The target is a PqqD family protein from Citromicrobium, and the sequence used here may be a single domain of it. The site is a stretch of β-strands, together with adjoining loops and nearby helical residues. The binder is a 92-residue minibinder with a short N-terminal strand followed by four helices.

Target sequence: MGFSMVAEDAVIAREESALSSQVEDRVMIMNIDTGTYYEIDKSAARIWDMLEEPKSFGEICDTLCKAYEVERSQCGSDTSRFVEEMKDLGLLRVDS

Starting binder sequence: MIKSFDDVIDKLEDDLSEEYKEYLKSQREELKEFVLMFEGSEEFKEYFKKLSDFFDKLESGTESIEDLIEELRELMKDASEALKEVRKERKQ

Predicted complex (target, then binder):
């Protein structure tokens, strides 16, 4: 029995205020509303790249599980935590 | 891992002055305008690449604190100069 912070059918999208550029295998992001810069690492950049278009939480997890050959519950937990952190920074939105 | 600009400034050695740290943080609004003005451009991409390289140098600890501070100063100057050129053109 698991407890997810993000619903499977929740739609995840980049905030319009989050402007980014790919640098090597990392991504630099600025929140235009707060004026703060962020750098995210390779694994987080993979999720960011997937969100060039809005995607459901389940779609993100399915893709990551397949790519990294990890348990779905682990993928869901790690992805959910990342999505919530980015939402708190104003870089992603979650529509459920 | 998520890193922020303010965290980077705070990690610089507490050796020079809090006044300078506050000056660097106060430049945030000018950088915001630069990003908005140049979004999607080659200048925007080059700036973020330089900022990423700066983060790597800071984490590696291979450069002196004086060199890192000067590099950060130049990044702020580049953004400020780009904005001045746009503002000058808008007055013509």
């Amino acid at each position: 029995m698991g407890f997810s912070m993000v619903a499977e059918d929740a739609v995840i999208a980049r905030e319009e205020s989050a402007l980014s550029s790919q640098v090597e295998d990392r991504v630099m992001i600025m929140n235009i509303d707060t004026g703060t810069y962020y750098e995210i690492d390779k694994s987080a950049a993979r999720i960011w790249d997937m969100l060039e278009e809005p995607k459901s939480f389940g779609e993100i997890c399915d893709t990551l599980c397949k790519a990294y050959e990890v348990e779905r519950s682990q993928c869901g937990s790690d992805t959910s935590r990342f999505v919530e952190e980015m939402k708190d920074l104003g870089l992603l939105r979650v529509d459920s | 891992m998520i890193k922020s600009f303010d965290d980077v400034i705070d990690k610089l050695e507490d050796d020079l002055s809090e006044e300078y740290k506050e000056y660097l943080k106060s430049q945030r609004e000018e950088l915001k305008e630069f990003v908005l003005m140049f979004e999607g451009s080659e200048e925007f991409k080059e700036y973020f690449k330089k900022l990423s390289d700066f983060f790597d140098k800071l984490e590696s600890g291979t450069e002196s604190i004086e060199d890192l501070i000067e590099e950060l100063r130049e990044l702020m100057k580049d953004a400020s100069e780009a904005l001045k050129e746009v503002r000058k053109e808008r007055k013509q």

All structures here are computed, and every effect on binding is a prediction from the modelled interface, not a measurement. Each round makes one or two changes to the reference, meaning the best design so far. Both chains have an E39, so that residue is always named with its chain.

## Round 1: K32W

With the starting design as reference, the binder's predicted affinity for the target decreases after K32W. K32, in the binder's second helix, lies against target M30, I32 and G35 and hydrogen bonds to the backbone of target I32 and D33. The tryptophan variant cannot be placed on the target with confidence, so its contacts are unknown. A plausible reading is that this target loop suits a slender, flexible side chain with a polar tip better than a rigid ring system.

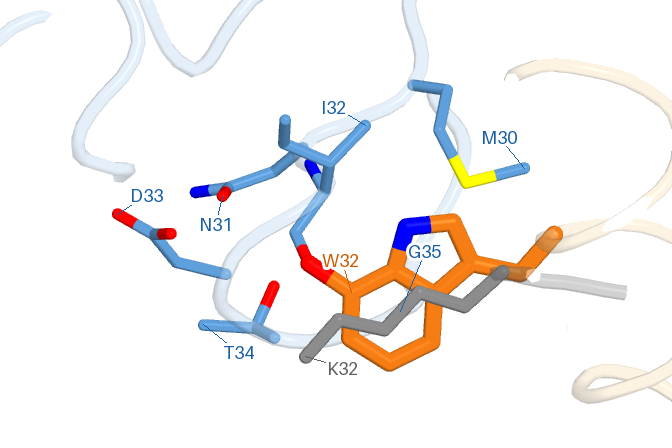
K32W beside target M30, I32, D33 and G35, with the old side chain in gray, the new one in orange and target residues in blue. Dashes in these pictures mark polar contacts in a single prediction; the discussion ignores those that don't recur across predictions.

## Round 2: K3P

The computed outcome of K3P for engagement of the target is a loss. K3, in the binder's short strand, pairs backbone to backbone with target E39 and forms a salt bridge with it, although it also lies near the like charge of target R26. With proline, no reliable binding arrangement emerges. Proline has no backbone NH to donate and no charge, so it probably undermines both the strand pairing and the ion pair.

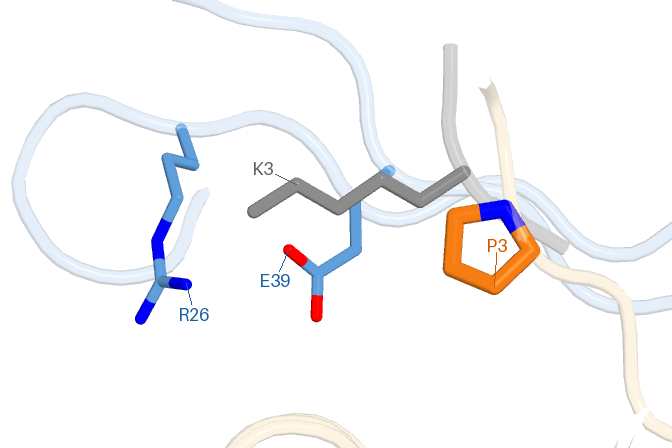
K3P with target R26 and E39.

## Round 3: D56L

For the D56L variant, the interface is predicted to bind much as before. D56, in the binder's third helix, forms a salt bridge with target R26 but sits close to the negative charge of target E39. Leucine gives up both the attraction and the repulsion and simply rests against R26, and these effects may roughly cancel. The starting design remains the reference.

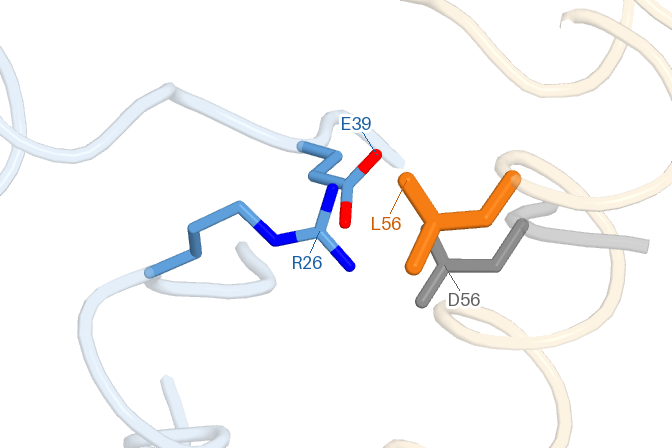
D56L with target R26 and E39.

## Round 4: L24I

In silico, L24I should raise affinity for the target. Position 24 is in the binder's second helix, and neither leucine nor isoleucine makes a lasting contact with the target there. Elsewhere, binder K49 stops touching target V23. The contacts do not explain the gain, though a branch closer to the backbone could alter how the binder's helices fit together. L24I is carried forward.

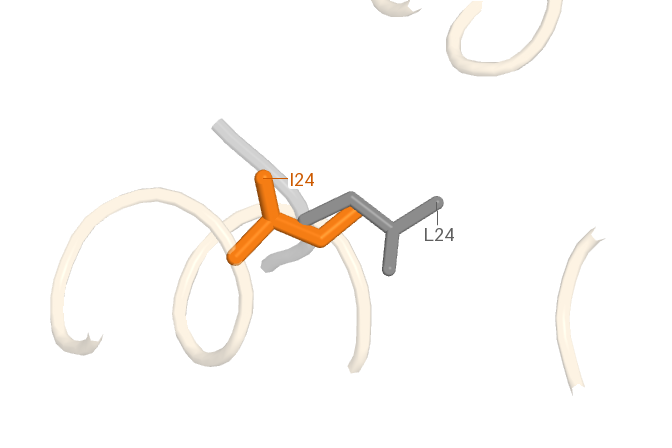
L24I, with no target residue near enough to be drawn.

## Round 5: R28N/K32L

There is reason to expect that R28N/K32L makes binding much weaker. Both positions are in the binder's second helix. In the reference, R28 lies over target G35, while K32 touches target T34 and G35 and hydrogen bonds to the backbone of target D33. The variant's position on the target is too uncertain for new contacts to be read.

Both replacements are shorter and uncharged, and leucine has no side-chain donor for the loop's backbone. The loss cannot be assigned to either change, but it agrees with round 1 in suggesting that lysine suits position 32.

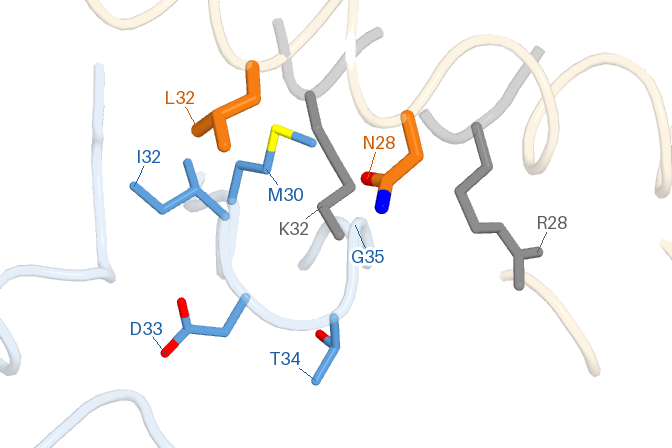
R28N/K32L, with the variant laid onto the earlier design's pose, beside target M30, I32, D33, T34 and G35.

## Round 6: L51I/K88R

Modelled affinity for the target increases following L51I/K88R. In the binder's third helix, I51 packs against target M28 and Y37 just as L51 does, keeping a hydrophobic side chain on a hydrophobic patch. Position 88, in the fourth helix, stays clear of the target as either lysine or arginine. Binder K32 picks up a hydrogen bond to the backbone of target I32, and binder F55 loses touch with target M28.

A better fit of isoleucine is possible, but neither change is tested alone. Both join the reference.

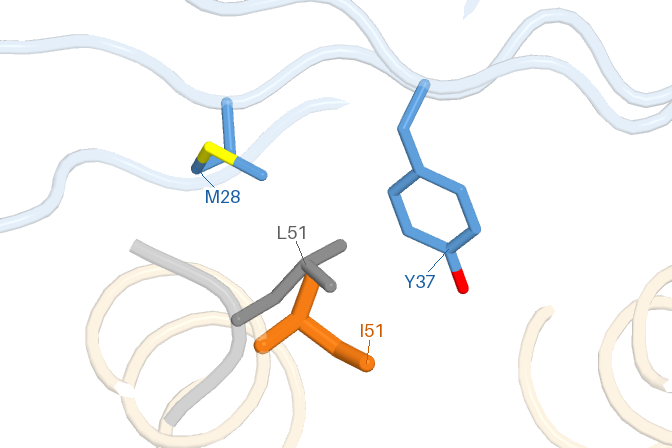
L51I with target M28 and Y37.

## Round 7: E39L

The predicted outcome of E39L for target engagement is a large loss. Binder E39 sits in the loop between the second and third helices and leans on target L19. Leucine keeps that contact and also reaches target S21, and binder L31 comes up against target Y37. However, binder K3 loses its salt bridge to target E39, binder R28 leaves target G35, and binder F44 leaves target S20.

Matching one leucine with another looks attractive locally, but the spread of the losses suggests that it shifts how the whole binder sits.

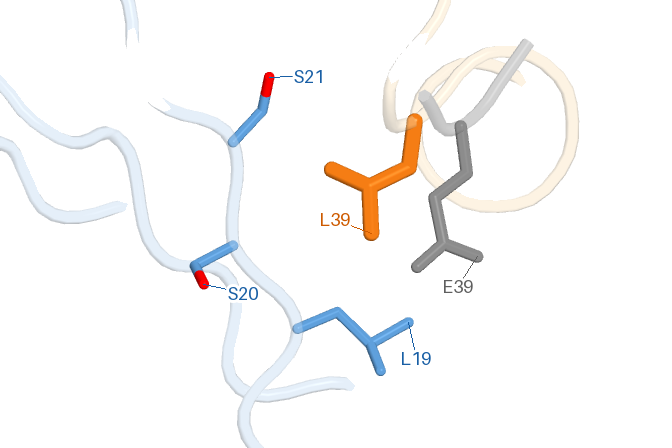
E39L, with the old binder laid onto the new pose, beside target L19, S20 and S21.

## Round 8: Y47H

The Y47H variant is predicted to bind the target better. In the reference, Y47 of the binder's third helix both packs against target Y37 and hydrogen bonds to it, and histidine does the same with a smaller ring. Next door, binder F48 gains contact with target I29, while binder K32 gives up its hydrogen bond to the backbone of target I32.

The smaller polar ring may let this helix settle more closely on the target's strands. Y47H is carried forward.

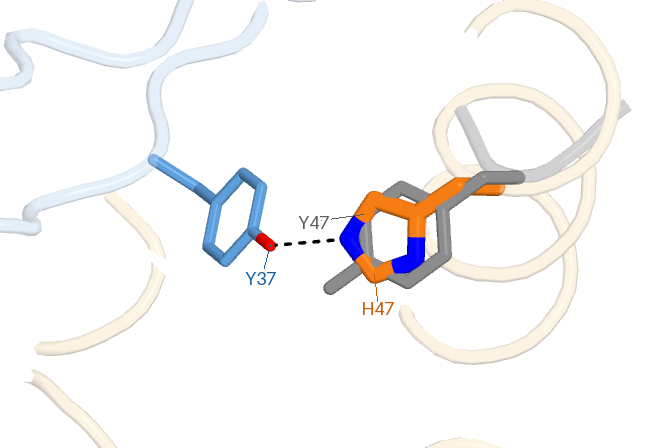
Y47H with target Y37.

## Round 9: R28K

By the calculation, R28K should leave affinity for the target about where it is. Lysine in the binder's second helix covers target G35 as arginine does, and a hydrogen bond appears between binder D6 and target T36 without a clear benefit. Glycine has no side chain, so either long, basic residue can presumably lie across it. The reference keeps R28 after this round.

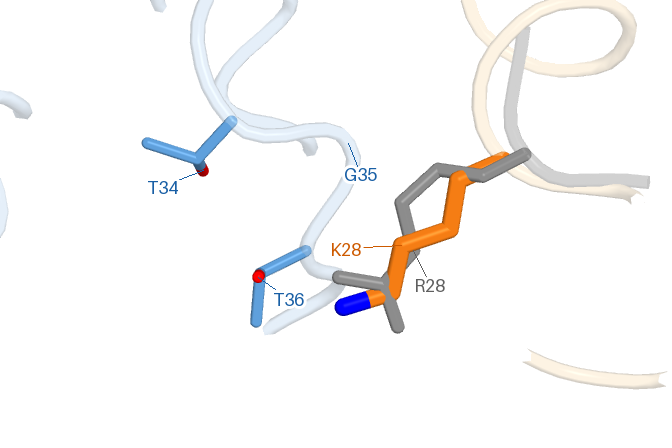
R28K with target T34, G35 and T36.

## Round 10: L31M/F48W

L31M/F48W is expected to make binding much weaker. L31, in the binder's second helix, only grazes target M30 and Y37, whereas methionine packs against Y37. In the third helix, tryptophan touches the same target residues as F48: S21, M28, I29, M30 and Y37. Binder K32 regains its bond to the backbone of target I32, but binder H47 loses its hydrogen bond to target Y37, binder F44 leaves target L19, and binder R28 leaves target G35.

Extra bulk near the center of the interface may push neighboring side chains off their partners, though either change could be responsible.

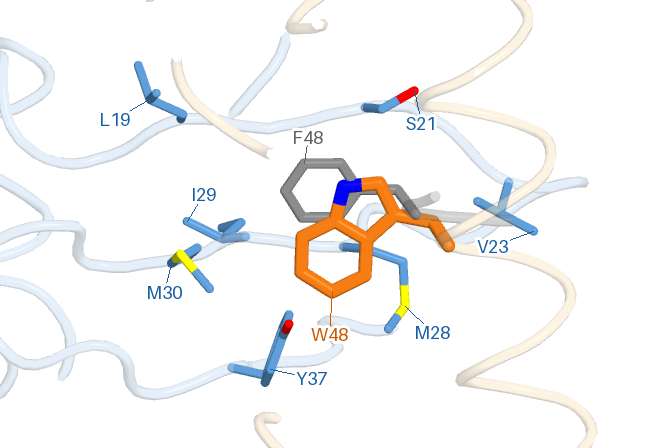
F48W with target S21, M28, I29, M30 and Y37.

## Round 11: R28K/D56N

Computed affinity for the target increases following R28K/D56N. Binder K28 again lies over target G35, and the hydrogen bond from binder D6 to target T36 reappears. N56 only brushes target R26 and E39, dropping both the aspartate's salt bridge and its like-charge encounter. Binder F55 no longer touches target E39.

R28K alone is neutral on this same reference, which points to D56N or to the combination. Removing the charge is not a full explanation, since D56L also does that and is neutral on the starting design. A small polar amide may simply sit more comfortably between two charged residues. Both changes are carried forward.

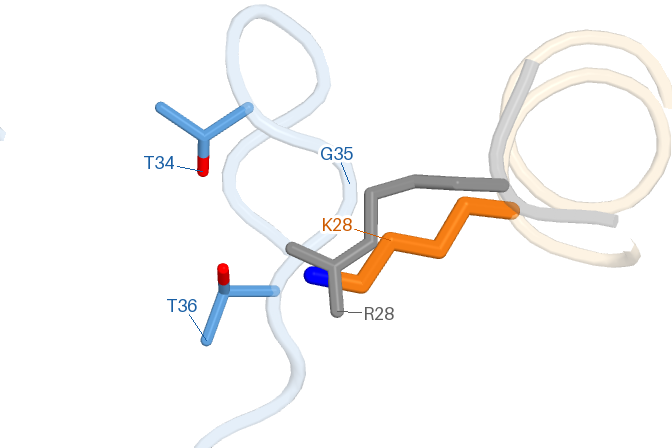
R28K with target T34, G35 and T36.

## Round 12: F34A

For engagement of the target, the modelled outcome of F34A is a large loss. Position 34, in the binder's second helix, has no persistent contact with the target as either residue, and the only difference at the interface is that binder F55 touches target E39 again. The contacts do not account for the result. The phenylalanine may support the binder's own core, holding the second and third helices in place, and alanine would leave a cavity there.

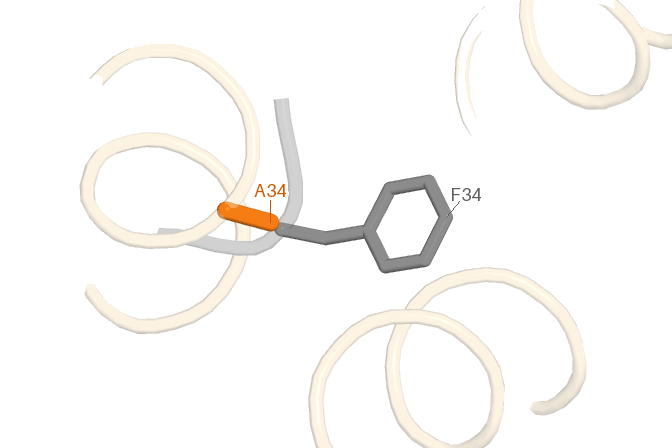
F34A, with no target residue within drawing distance.

## Round 13: E39A/F55Q

For the E39A/F55Q variant, the interface is predicted to bind worse. Alanine in the binder's loop hardly reaches target L19, which the glutamate packs against. In the third helix, glutamine trades the contact of F55 with target M28 for a hydrogen bond to target E39. Binder F48 gains contact with target L19.

The new hydrogen bond apparently does not make up for thinner packing at both positions, although their shares of the loss cannot be separated.

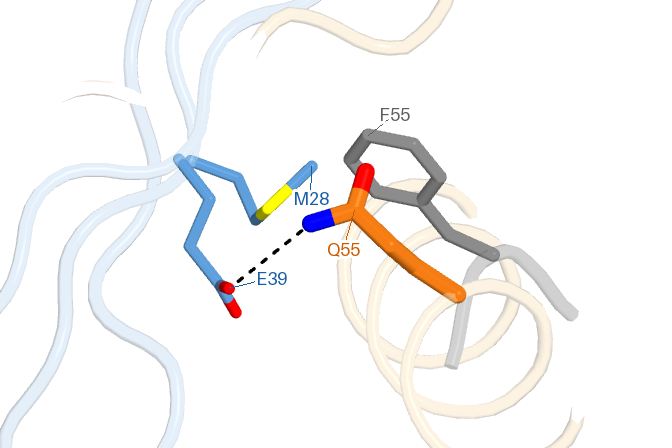
F55Q with target M28 and E39.

## Round 14: K3R/K25E

In silico, K3R/K25E should have little effect on affinity. Arginine in the binder's strand preserves the backbone pairing and the salt bridge with target E39, and packs against that residue as well. Position 25, in the second helix, is out of contact with either charge. Binder F55 gains contact with target E39, while binder F5 loses its packing on target Y37 and binder D6 its bond to target T36.

Set beside K3P, this suggests that position 3 accepts either basic residue, with the backbone free to pair. The reference is unchanged.

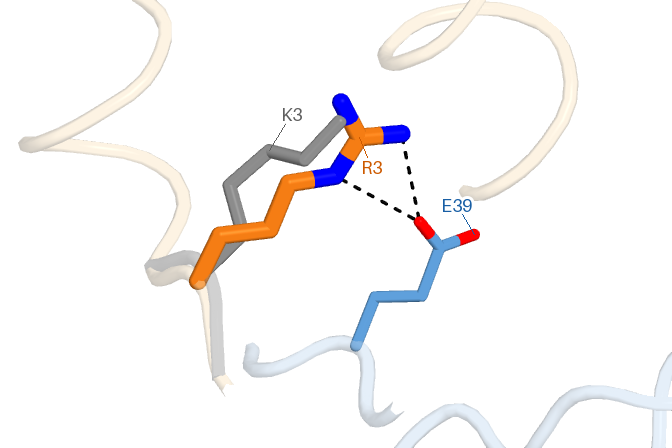
K3R with target E39.

## Round 15: K50Q/R73I

There is reason to expect that K50Q/R73I makes binding neither stronger nor weaker. Position 50 in the binder's third helix and position 73 in its fourth make no steady contact with the target, before or after. Binder F55 picks up target E39 and binder F48 lets go of target I29. These two positive charges seem to matter little to the interface, and neither change is kept.

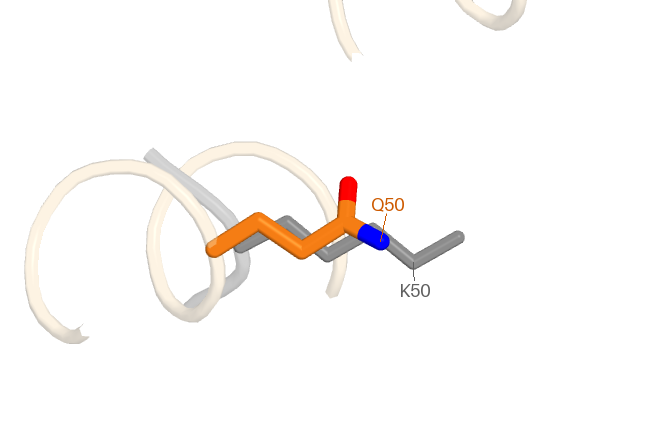
K50Q, with no target residue close enough to appear.

## Round 16: S4W/L31E

Predicted affinity for the target decreases sharply following S4W/L31E. S4, in the binder's strand, rests on target Y38, whereas tryptophan lies against target Y37. In the second helix, glutamate replaces the light touch of L31 with packing and a hydrogen bond to the same Y37. Binder I2 loses contact with target Y38, and binder D6 loses its bond to target T36.

The large ring may disturb the strand's fit, and the glutamate brings a charge into largely hydrophobic surroundings. Either could outweigh the added contacts with Y37.

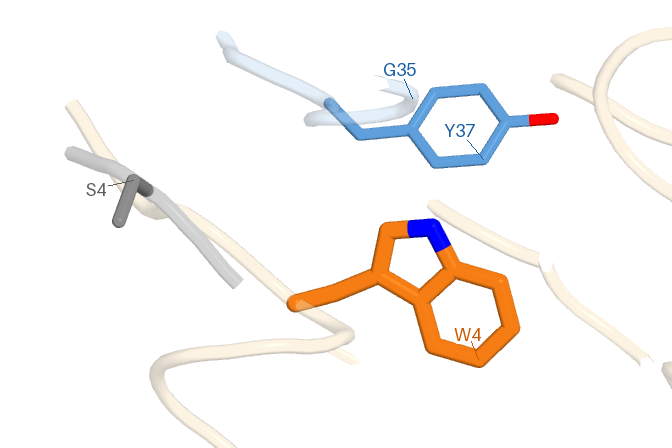
S4W, with the old binder laid onto the new pose, beside target G35 and Y37.

## Round 17: K28Q/F55H

The computed outcome of K28Q/F55H is a large loss of target engagement. Glutamine in the binder's second helix still covers target G35 and adds a hydrogen bond to the backbone of target T34. Histidine in the third helix loses the contact of F55 with target M28 and only skims target E39. Binder L31 gains packing on target Y37, but binder K32 comes away from target M30 and G35, and the bond from binder D6 to target T36 disappears.

Neither change is isolated. Still, the result echoes round 5, which also removes the charge at 28, and round 13, which also makes 55 polar.

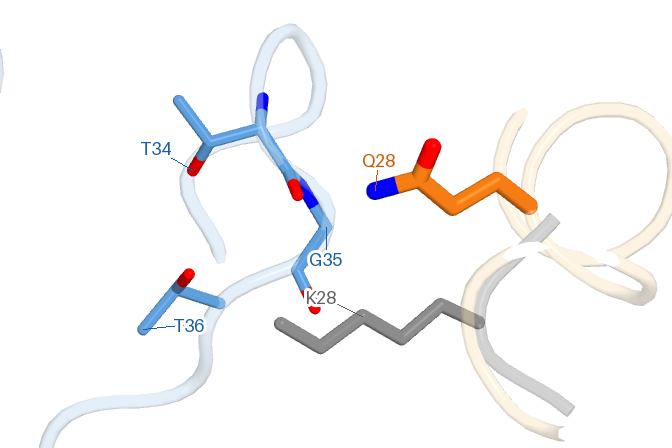
K28Q with target T34, G35 and T36.

## Round 18: F5I/E39D

The F5I/E39D variant is modelled as binding worse. At the start of the binder's first helix, isoleucine keeps both the backbone hydrogen bond and the packing that F5 makes with target Y37. In the binder's loop, the shorter aspartate makes only glancing contact with target L19. Binder D6, K32 and F48 lose their contacts with target T36, M30 and S20, respectively.

Leucine, alanine and aspartate at binder position 39 all appear in poorer designs, so glutamate's length and charge may both matter. F5I could also contribute here, since isoleucine offers the tyrosine no aromatic face.

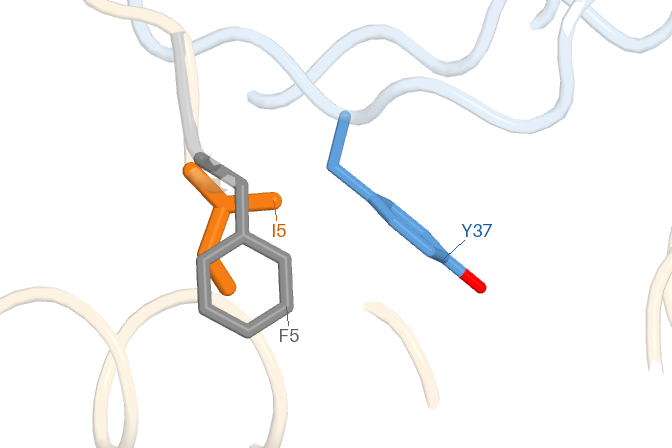
F5I with target Y37.

## Round 19: F44Y/F48V

In silico, F44Y/F48V should lower affinity greatly. Both positions are in the binder's third helix. F44 spans target L19, S20 and S21, but tyrosine touches only S21. F48 spreads over target S20, S21, M28, I29 and Y37, but valine reaches only M28. Binder K32 also leaves target M30 and binder E39 leaves target L19, while binder F55 gains contact with target E39.

Valine is probably too small to cover this surface, and the tyrosine's hydroxyl may displace its ring. With round 10, this suggests that phenylalanine is about the right size at 48, though both rounds include a second change.

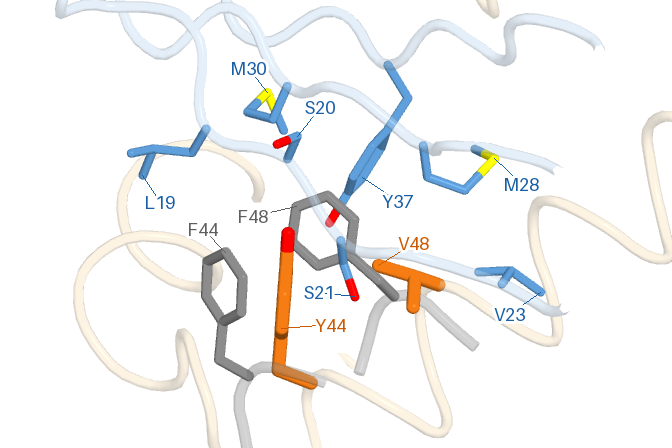
F44Y/F48V with target L19, S20, S21, M28 and Y37.

## The final design

The best design overall is the reference from round 11, which carries L24I/R28K/Y47H/L51I/D56N/K88R. It is predicted to bind far better than the starting design, and its interface is modelled with confidence.

Final binder sequence: MIKSFDDVIDKLEDDLSEEYKEYIKSQKEELKEFVLMFEGSEEFKEHFKKISDFFNKLESGTESIEDLIEELRELMKDASEALKEVRRERKQ

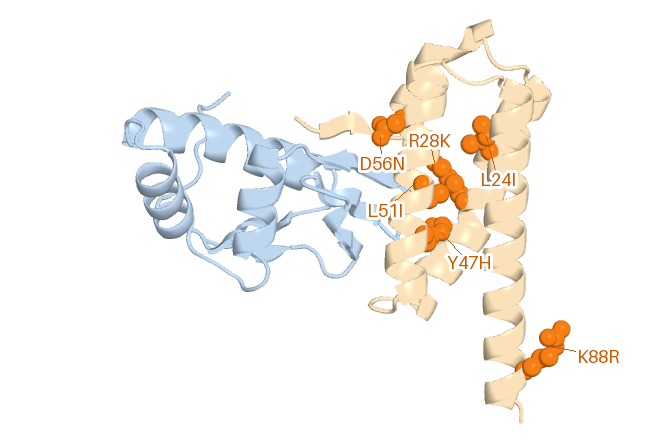
The whole final complex, with the target in pale blue, the binder in pale orange and side chains that differ from the start as orange spheres.

## What this target wants

The predictions favor a binder that pairs with the target's exposed strand, with the backbones of binder M1, K3 and F5 bonding to target D41, E39 and Y37. Position 3 suits lysine or arginine, to meet target E39. Hydrophobic I2 sits among target Y38, I40, F82, M86 and L89, next to a small S4.

Across the face of the strands, they favor phenylalanines at binder 44, 48 and 55, with V35 and I51, to cover target L19, S21, M28, M30 and Y37. Binder S52 hydrogen bonds to target E39, and histidine at 47 is the preferred partner for target Y37. Long basic residues at binder 28 and 32 suit the target loop leading into G35, and glutamate at binder 39 suits target L19. The salt bridge from position 56 is dispensable, and the best design has asparagine there.

The computed results argue against proline in the binder's strand, and against tryptophan at 32, leucine at 39 and alanine at 34, even though 34 makes no steady contact with the target. From paired changes, they also caution against resizing F48, making 55 polar, removing the charge at 28, or altering 4 and 31. The predicted gains all come from modest substitutions that preserve the main packing, and a new hydrogen bond or contact is not by itself a sign of a better design.